The target is a MoaF-like domain-containing protein from Bacillota, possibly a single domain of it, and the binder is an antibody Fv.

Target sequence: MTMYEKLNGKQLEVKYETGAHYRMTYLSENELKWEALSEVAEGEATTGTEPYWAYEVAEGIYHIDWIEQDGMTAAQTVDFNKLQATAFLTWGDESERGGRGKILMHGTITVIG

Starting Fv: VH: QVQLVQSGAEVKKPGSSVKVSCKASGGRFFILVISWVRQAPGQGLEWMGWIKPANGETNYAQKFQGRVIITADESSNTAYMELNSLKSEDTAVYYCAKASLSDDYYTGTYIGIVINIWGQGTMVTVSS VL: DIVLTQTPLSLPVSLGDQASISCRSSQSLLTSDGDTFLHWYLQKPGQSPKLLIYKASKRFSGVPDRFSGSGSGTDFTLKISRVEAEDLGVYFCSQGAHGAPATFGAGTKLELK

Backbone model:
Amino acid sequence: MTMYEKLNGKQLEVKYETGAHYRMTYLSENELKWEALSEVAEGEATTGTEPYWAYEVAEGIYHIDWIEQDGMTAAQTVDFNKLQATAFLTWGDESERGGRGKILMHGTITVIG
Amino acid sequence: QVQLVQSGAEVKKPGSSVKVSCKASGGRFFILVISWVRQAPGQGLEWMGWIKPANGETNYAQKFQGRVIITADESSNTAYMELNSLKSEDTAVYYCAKASLSDDYYTGTYIGIVINIWGQGTMVTVSS
Amino acid sequence: DIVLTQTPLSLPVSLGDQASISCRSSQSLLTSDGDTFLHWYLQKPGQSPKLLIYKASKRFSGVPDRFSGSGSGTDFTLKISRVEAEDLGVYFCSQGAHGAPATFGAGTKLELK
Repeated sequence: MTMYEKLNGKQLEVKYETGAHYRMTYLSENELKWEALSEVAEGEATTGTEPYWAYEVAEGIYHIDWIEQDGMTAAQTVDFNKLQATAFLTWGDESERGGRGKILMHGTITVIG
Repeated sequence: QVQLVQSGAEVKKPGSSVKVSCKASGGRFFILVISWVRQAPGQGLEWMGWIKPANGETNYAQKFQGRVIITADESSNTAYMELNSLKSEDTAVYYCAKASLSDDYYTGTYIGIVINIWGQGTMVTVSS
Repeated sequence: DIVLTQTPLSLPVSLGDQASISCRSSQSLLTSDGDTFLHWYLQKPGQSPKLLIYKASKRFSGVPDRFSGSGSGTDFTLKISRVEAEDLGVYFCSQGAHGAPATFGAGTKLELK
């Protein structure tokens, strides 16, 4: 079952332990929209639409990847059985290993709709 | 490219506190590490501490532990450094800077720092 | 604290000269991942420090190739192949190794004869 089929027109909210909070809409098999639900500083994007890749790695457990226009890369695991998510985010940072900064975030999910 | 703009110069009396701001632009604030470094007139550079805005994690130089508070406000893309119980020897230019932290990939232990992009500096003068 | 000793403290030059600045650390700056956390900065009069070289030998983005760093362990050198007027100022070495407090050398003033 694809991520698009799994959500069946519903939205996914992800709340990370850092306080970051997003609403995810799977628009199709190939595009997702993210919306920030926590405060975002002036001039920073509050939403984006990204091509994504997803795979059900076990029953109710999905791996999802996307790359944003500024090179921010997200690798996410969503577990619908435990209602949990983990996101590995990486971005360009010249002085870091491999020229990449990183953060690993853990959070909870809620299906809306 | 990330840019850091700091608040204006301050004149303070001994025993008071100062809070210097550092506004980031040109990048995503939550991925930054903001370090603070000071330079007394005609002197060298002295590291004070850093903050990871994403989770609020801080690390302070032992010399300043208990006197310095570094905070971040994601809604305004601004980091702050507050130095309490000011003395005349705290007279210095205070810099914020974007830093890169390195962890040992296998253990997760913090192993190093590079301080990359510096703000313009904020002169703090402490006098009677 | 890790002590960095710079030599010389003052370096008079003519434009077009080669310049060489030494930094010696009280202990090895090589870390467990094989990186050496020794960095070089230039501070021009009235300005904040600017990163030139990081991790002993890596040139930061936008830094001219006339700047080079070398060394390992405890002994490090910054070289300028042909000094230009814009290179005048105070050079600091710095270390950020081992999770210890970052420290800076006393500086080397590069100035015209």

The site combines strand residues, including Met72, Leu89 and Trp91, with acid-rich loops around Glu39 to Glu44 and Asp93 to Arg97. Antibody residues are marked VH or VL and numbered sequentially along each chain; unmarked residues belong to the target. All structures, gains and losses here are computed estimates, not measurements.

## Variant 1

VH arginine 28 goes to histidine, VH isoleucine 31 to valine and VL serine 61 to lysine. The arginine forms salt bridges with Glu68 and Asp70, the isoleucine rests against Trp91, and the serine's backbone hydrogen-bonds to Glu94. The predicted loss is large, with no reliable placement of the Fv. Shorter and mostly neutral, histidine probably cannot sustain those bridges, though the blame may be shared.

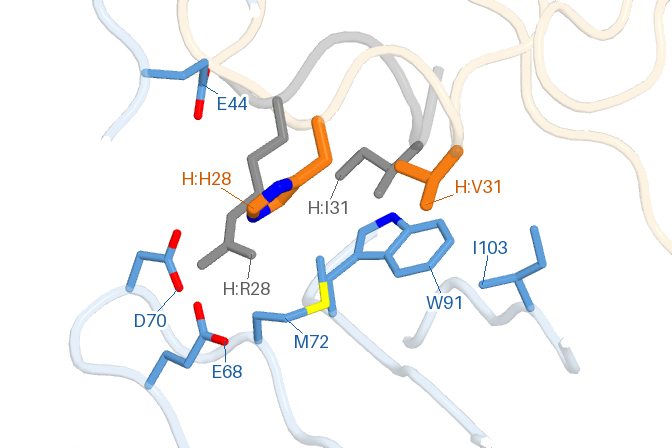
VH arginine 28 to histidine and isoleucine 31 to valine near Glu68, Asp70 and Trp91, with old side chains gray, new ones orange and target residues blue. In every panel, a dashed line is a polar contact in that particular model; only those that persist from model to model count as bonds in the text.

## Variant 2

VH valine 114 becomes tyrosine and VH asparagine 116 threonine, both at Ser95, which the valine touches and the asparagine hydrogen-bonds. VL serine 61, beside Glu94, becomes arginine. The modelled interface deteriorates sharply, leaving the pose uncertain. Tyrosine may crowd the loop, and threonine may fall short of it.

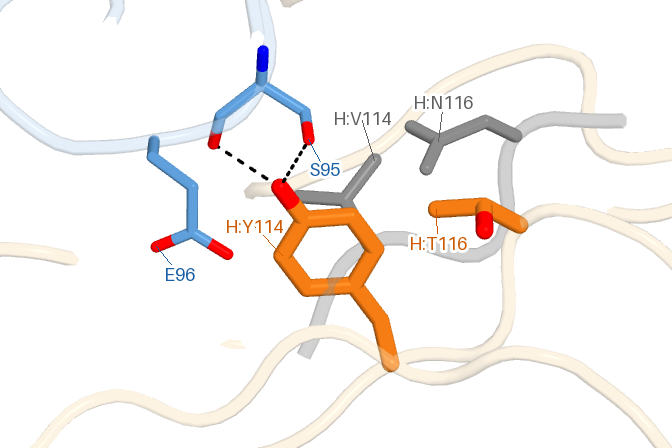
VH valine 114 to tyrosine and asparagine 116 to threonine, with Ser95 and Glu96.

## Variant 3

VL phenylalanine 60, lying against Glu94 from CDR-L2, changes to tryptophan. In CDR-H3, VH tyrosine 106 goes to glycine and VH isoleucine 111 to valine, neither having a lasting target contact. The combination is computed to be favorable and becomes the running best. The broader ring also reaches Ser95, while the VH positions stay clear; its separate contribution is unknown.

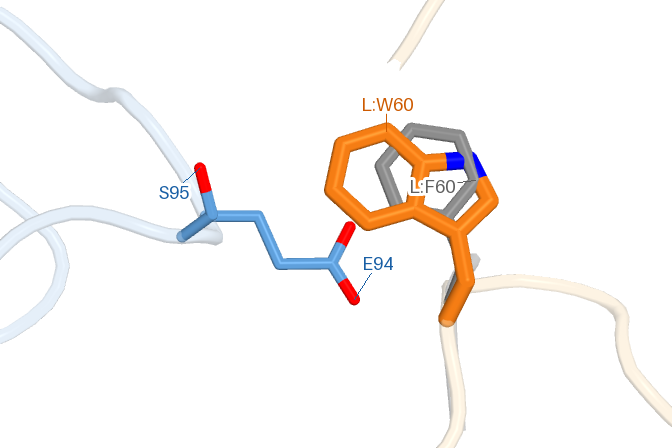
VL phenylalanine 60 to tryptophan, with Glu94 and Ser95.

## Variant 4

VH glycine 56 to arginine accompanies VL lysine 58 to asparagine, at CDR positions without steady target contacts. The modelled interface improves, and both are carried forward. Neither new residue engages the target, but framework residues VH Glu74 and VH Asn77 gain contacts with Ala41 and Glu42, respectively, suggesting an indirect effect.

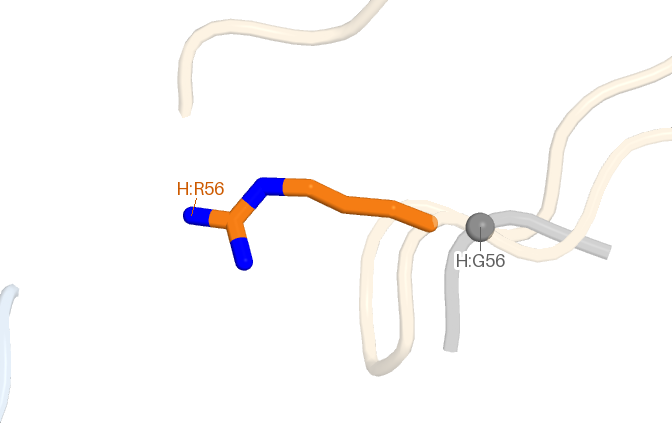
VH glycine 56 to arginine, with no target residue near enough to draw.

## Variant 5

VH valine 114 goes to threonine and VH asparagine 116 to glutamine, both at Ser95. Predicted binding is essentially unchanged, and the running best stands. Both keep their contacts, and the longer glutamine also hydrogen-bonds to Asp93. That may be offset by lost hydrogen bonds from VH Ser100 to Ser95 and from the VH Leu101 backbone to Glu96.

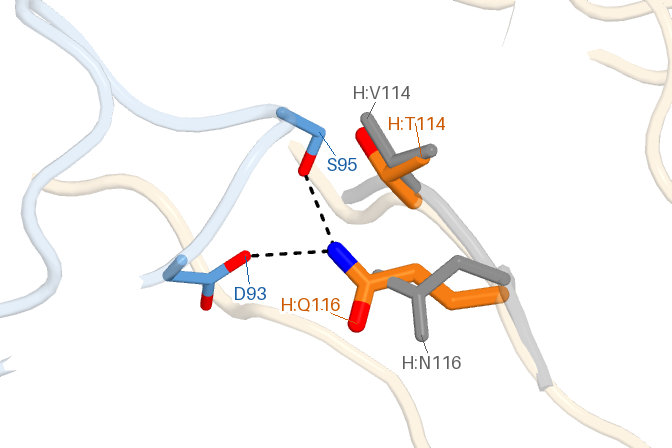
VH valine 114 to threonine and asparagine 116 to glutamine, with Asp93 and Ser95.

## Variant 6

The same pair beside Ser95, VH valine 114 to threonine and asparagine 116 to glutamine, is joined by VL aspartate 33 to asparagine. The aspartate only grazes Arg97. The computed effect is neutral, so none is kept. The same hydrogen bonds are traded and VL Asn33 has no steady contact, suggesting that the charge there matters little.

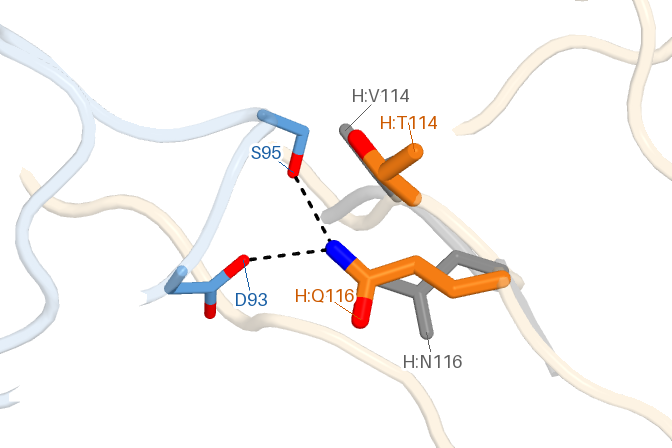
VH valine 114 to threonine and asparagine 116 to glutamine, beside Asp93 and Ser95.

## Variant 7

In CDR-H1, VH phenylalanine 29, whose backbone hydrogen-bonds to Glu44, becomes serine, and VH isoleucine 31, against Trp91, becomes proline. This is predicted to impair binding severely. Both contacts survive and serine adds a hydrogen bond to Glu44, but VH Glu74 and VH Asn77 let go of Ala41 and Glu42. Removing a ring and constraining the backbone may reshape the CDR.

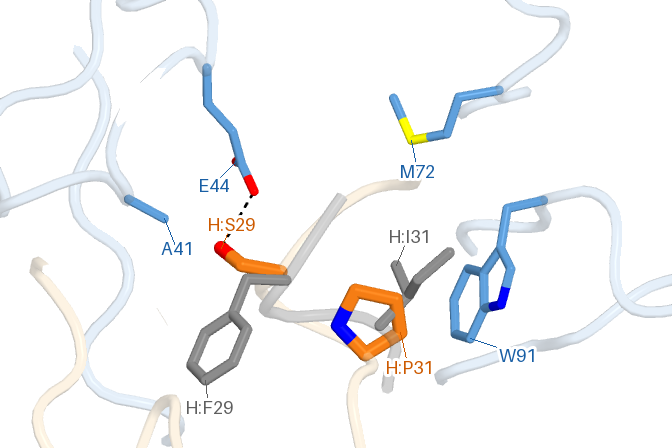
VH phenylalanine 29 to serine and isoleucine 31 to proline, with Glu44 and Trp91.

## Variant 8

VH serine 102, brushing Glu96, changes to aspartate, and VH valine 114, against Ser95, to leucine. A large predicted loss follows. Leucine retains its contact, but the aspartate puts a negative charge close to Glu96, making repulsion a likely contributor.

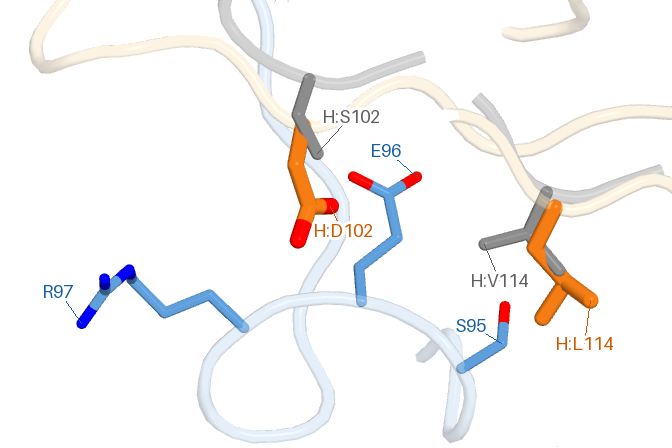
VH serine 102 to aspartate and valine 114 to leucine, with Ser95 and Glu96.

## Variant 9

VH arginine 28 goes to lysine, VH phenylalanine 29 to asparagine and VH isoleucine 31 to proline. These positions hold Glu68 and Asp70, Glu44, and Trp91, respectively. The set is computed to be highly unfavorable, and no dependable pose emerges. Lysine keeps the charge without arginine's broad hydrogen-bonding group, but the other substitutions echo variant 7 and could suffice.

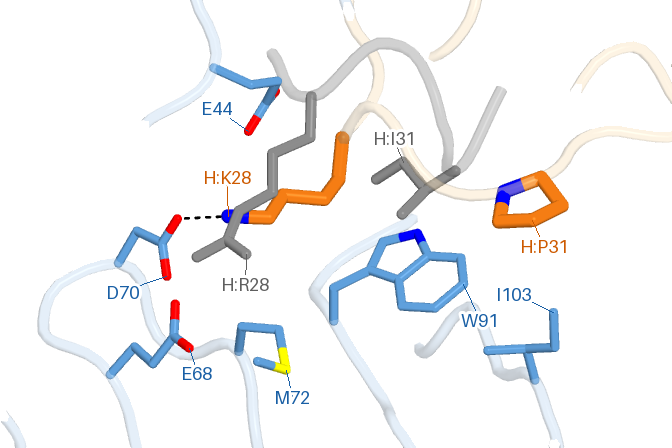
VH arginine 28 to lysine and isoleucine 31 to proline, with Glu68, Asp70 and Trp91.

## Variant 10

VH isoleucine 31, against Trp91, becomes leucine, and VL aspartate 33, at the fringe of Arg97, becomes threonine. The modelled interface deteriorates. Leucine still meets Trp91, while threonine has no steady partner. Since removing that charge seemed harmless in variant 6, leucine's different branching is the likelier cause.

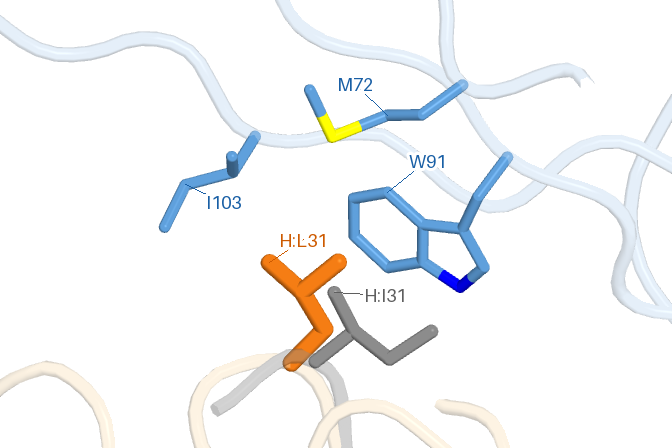
VH isoleucine 31 to leucine, with Met72, Trp91 and Ile103.

## Variant 11

VH proline 53, in CDR-H2 without a steady target contact, goes to alanine, and VH valine 114, against Ser95, to threonine. The result is a predicted gain and a new running best. Threonine keeps the contact, alanine makes none, and the VH Leu101 backbone loses its hydrogen bond to Glu96. A valine-sized polar residue may suit this loop, but the contacts do not explain the gain.

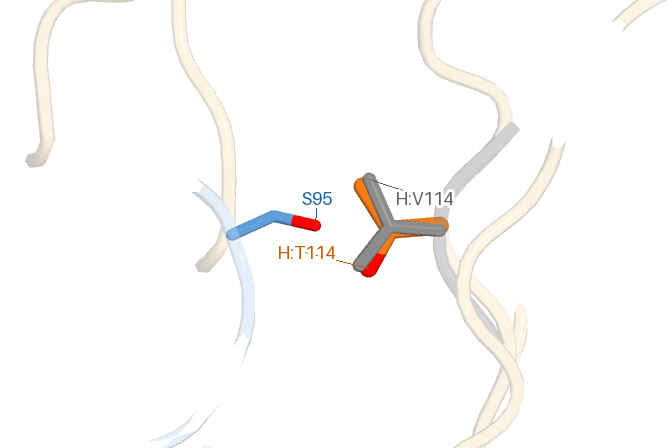
VH valine 114 to threonine, with Ser95.

## Variant 12

VH phenylalanine 30 becomes glutamate, VH serine 100 tryptophan and VH tyrosine 105 arginine. The phenylalanine covers Met72 and Leu89, the serine hydrogen-bonds to Asp93 and Ser95, and the tyrosine lies along Arg97 and Lys102. Predicted binding falls steeply, with no trustworthy pose. Each is a plausible mismatch: charge on a hydrophobic patch, bulk in a polar niche, and positive charge among basic residues.

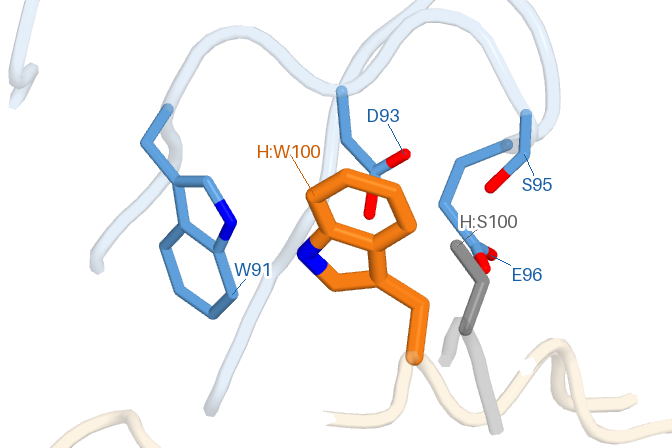
VH serine 100 to tryptophan, with Asp93, Ser95 and Glu96.

## Variant 13

VH lysine 98, salt-bridged to Asp93, changes to phenylalanine, and VH serine 100, hydrogen-bonded to Asp93 and Ser95, to glycine. The pair is computed to be strongly unfavorable. Both replacements merely skim the loop, probably leaving Asp93 short of polar partners.

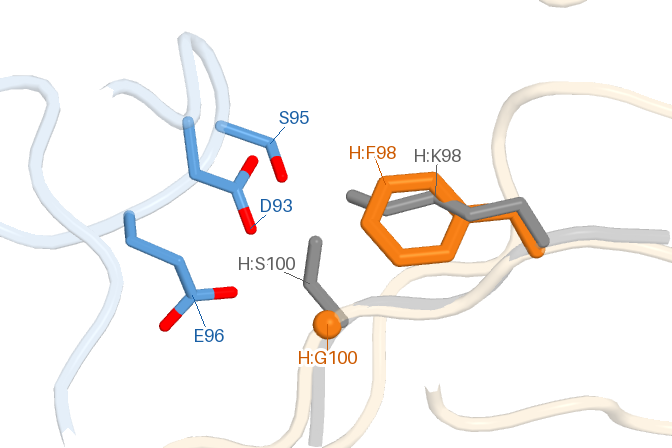
VH lysine 98 to phenylalanine and serine 100 to glycine, with Asp93, Ser95 and Glu96.

## Variant 14

VH asparagine 116, hydrogen-bonded to Ser95, goes to glutamine, and VL tryptophan 60, against Glu94, returns to phenylalanine. The modelled interface holds about level, and neither is adopted. Glutamine again adds Asp93, and phenylalanine still covers Glu94. Unless the effects cancel, tryptophan was not essential to the gain in variant 3.

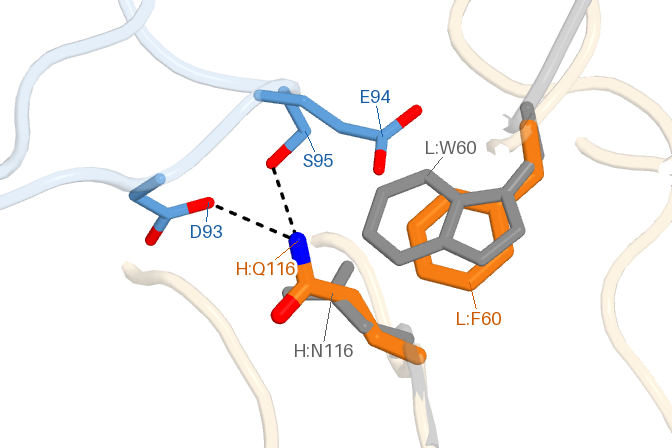
VH asparagine 116 to glutamine and VL tryptophan 60 to phenylalanine, with Asp93, Glu94 and Ser95.

## Variant 15

VH threonine 114, against Ser95, becomes arginine, and VL tyrosine 54 becomes glutamine. This framework tyrosine lies across Glu94 and Ser95 and hydrogen-bonds to the Glu94 backbone. The predicted loss is large. Arginine adds a hydrogen bond to Ser95, but glutamine scarcely reaches the loop, and VH Ser100 trades its bond to Asp93 for one to Glu96. Both the missing ring and arginine's bulk could be responsible.

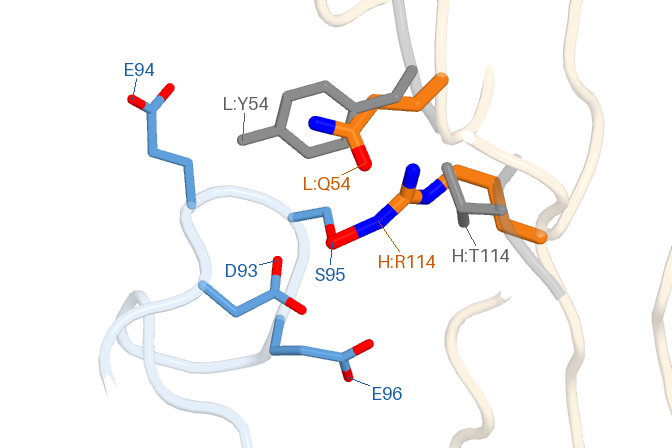
VH threonine 114 to arginine and VL tyrosine 54 to glutamine, with Asp93, Glu94, Ser95 and Glu96.

## Variant 16

VH glycine 27, grazing Glu44, goes to asparagine; VH isoleucine 31, against Trp91, to valine; and VH serine 100, bonded to Asp93 and Ser95, to arginine. This is predicted to impair binding greatly, and the Fv cannot be placed with confidence. Despite its complementary charge, arginine may be too large for the serine's niche, though valine at VH 31 also featured in an earlier loss.

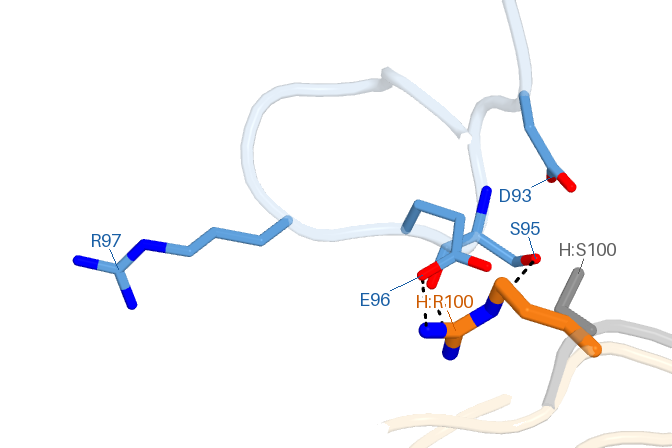
VH serine 100 to arginine, with Asp93, Ser95, Glu96 and Arg97.

## Variant 17

VH glycine 27 becomes arginine, VH isoleucine 31 phenylalanine and VH leucine 101 isoleucine. The originals brush Glu44, rest against Trp91 and brush Glu96, respectively. The combination is computed to be unfavorable. Arginine hydrogen-bonds to the Gly92 backbone, isoleucine stays peripheral, and phenylalanine spans Trp91 and Met72. VH Arg28 and VH Phe30 both lose Met72, so the new ring may be displacing its neighbors.

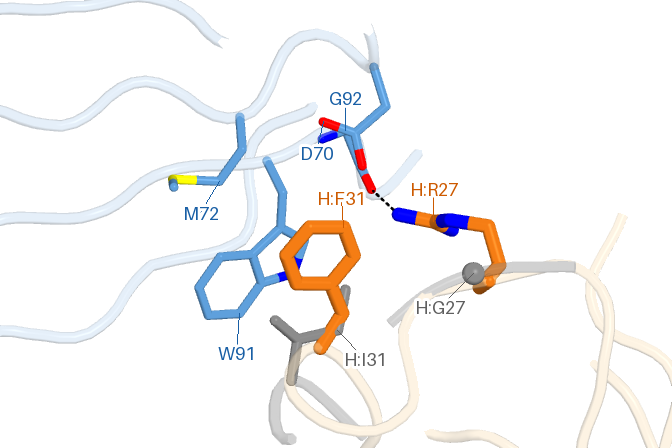
VH glycine 27 to arginine and isoleucine 31 to phenylalanine, with Met72, Trp91 and Gly92.

## What the target wants

The overall best is variant 11, which includes the substitutions of variants 3 and 4 and represents a large predicted gain over the start.

Final Fv: VH: QVQLVQSGAEVKKPGSSVKVSCKASGGRFFILVISWVRQAPGQGLEWMGWIKAANRETNYAQKFQGRVIITADESSNTAYMELNSLKSEDTAVYYCAKASLSDDYGTGTYVGITINIWGQGTMVTVSS VL: DIVLTQTPLSLPVSLGDQASISCRSSQSLLTSDGDTFLHWYLQKPGQSPKLLIYKASNRWSGVPDRFSGSGSGTDFTLKISRVEAEDLGVYFCSQGAHGAPATFGAGTKLELK

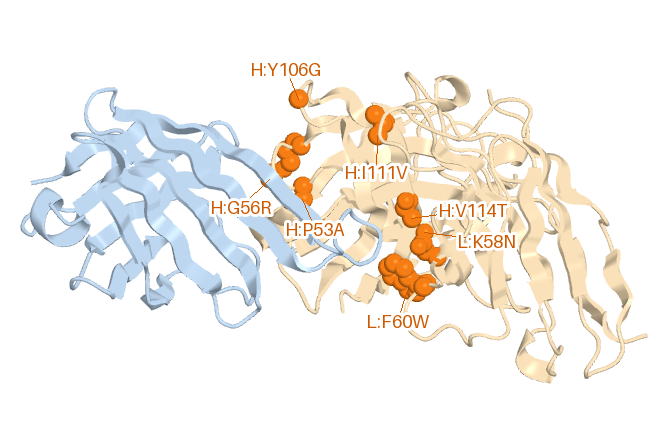
The final complex, with the target pale blue, the Fv pale orange and side chains that differ from the start as orange spheres.

The predictions favor preserving the core contacts and adjusting their surroundings, although no substitution was tested alone. On the strands, they favor VH Arg28 for Glu68 and Asp70, an aromatic VH Phe30 over Met72 and Leu89, and VH Ile31 against Trp91. Every variant replacing that isoleucine fares worse. VH Asp103 pairs with Lys102, VH Tyr105 lies along Lys102 and Arg97, and the VH framework supports the loop around Glu42.

At the Asp93 to Glu96 loop, the predictions favor a positive VH Lys98, a small hydrogen-bonding VH Ser100, a compact residue such as threonine at VH 114, an amide at VH 116, and aromatic rings at VL 54 and VL 60. They argue against bulk at VH 100 or VH 114, negative charge beside Glu96, and new contacts made at the expense of established ones.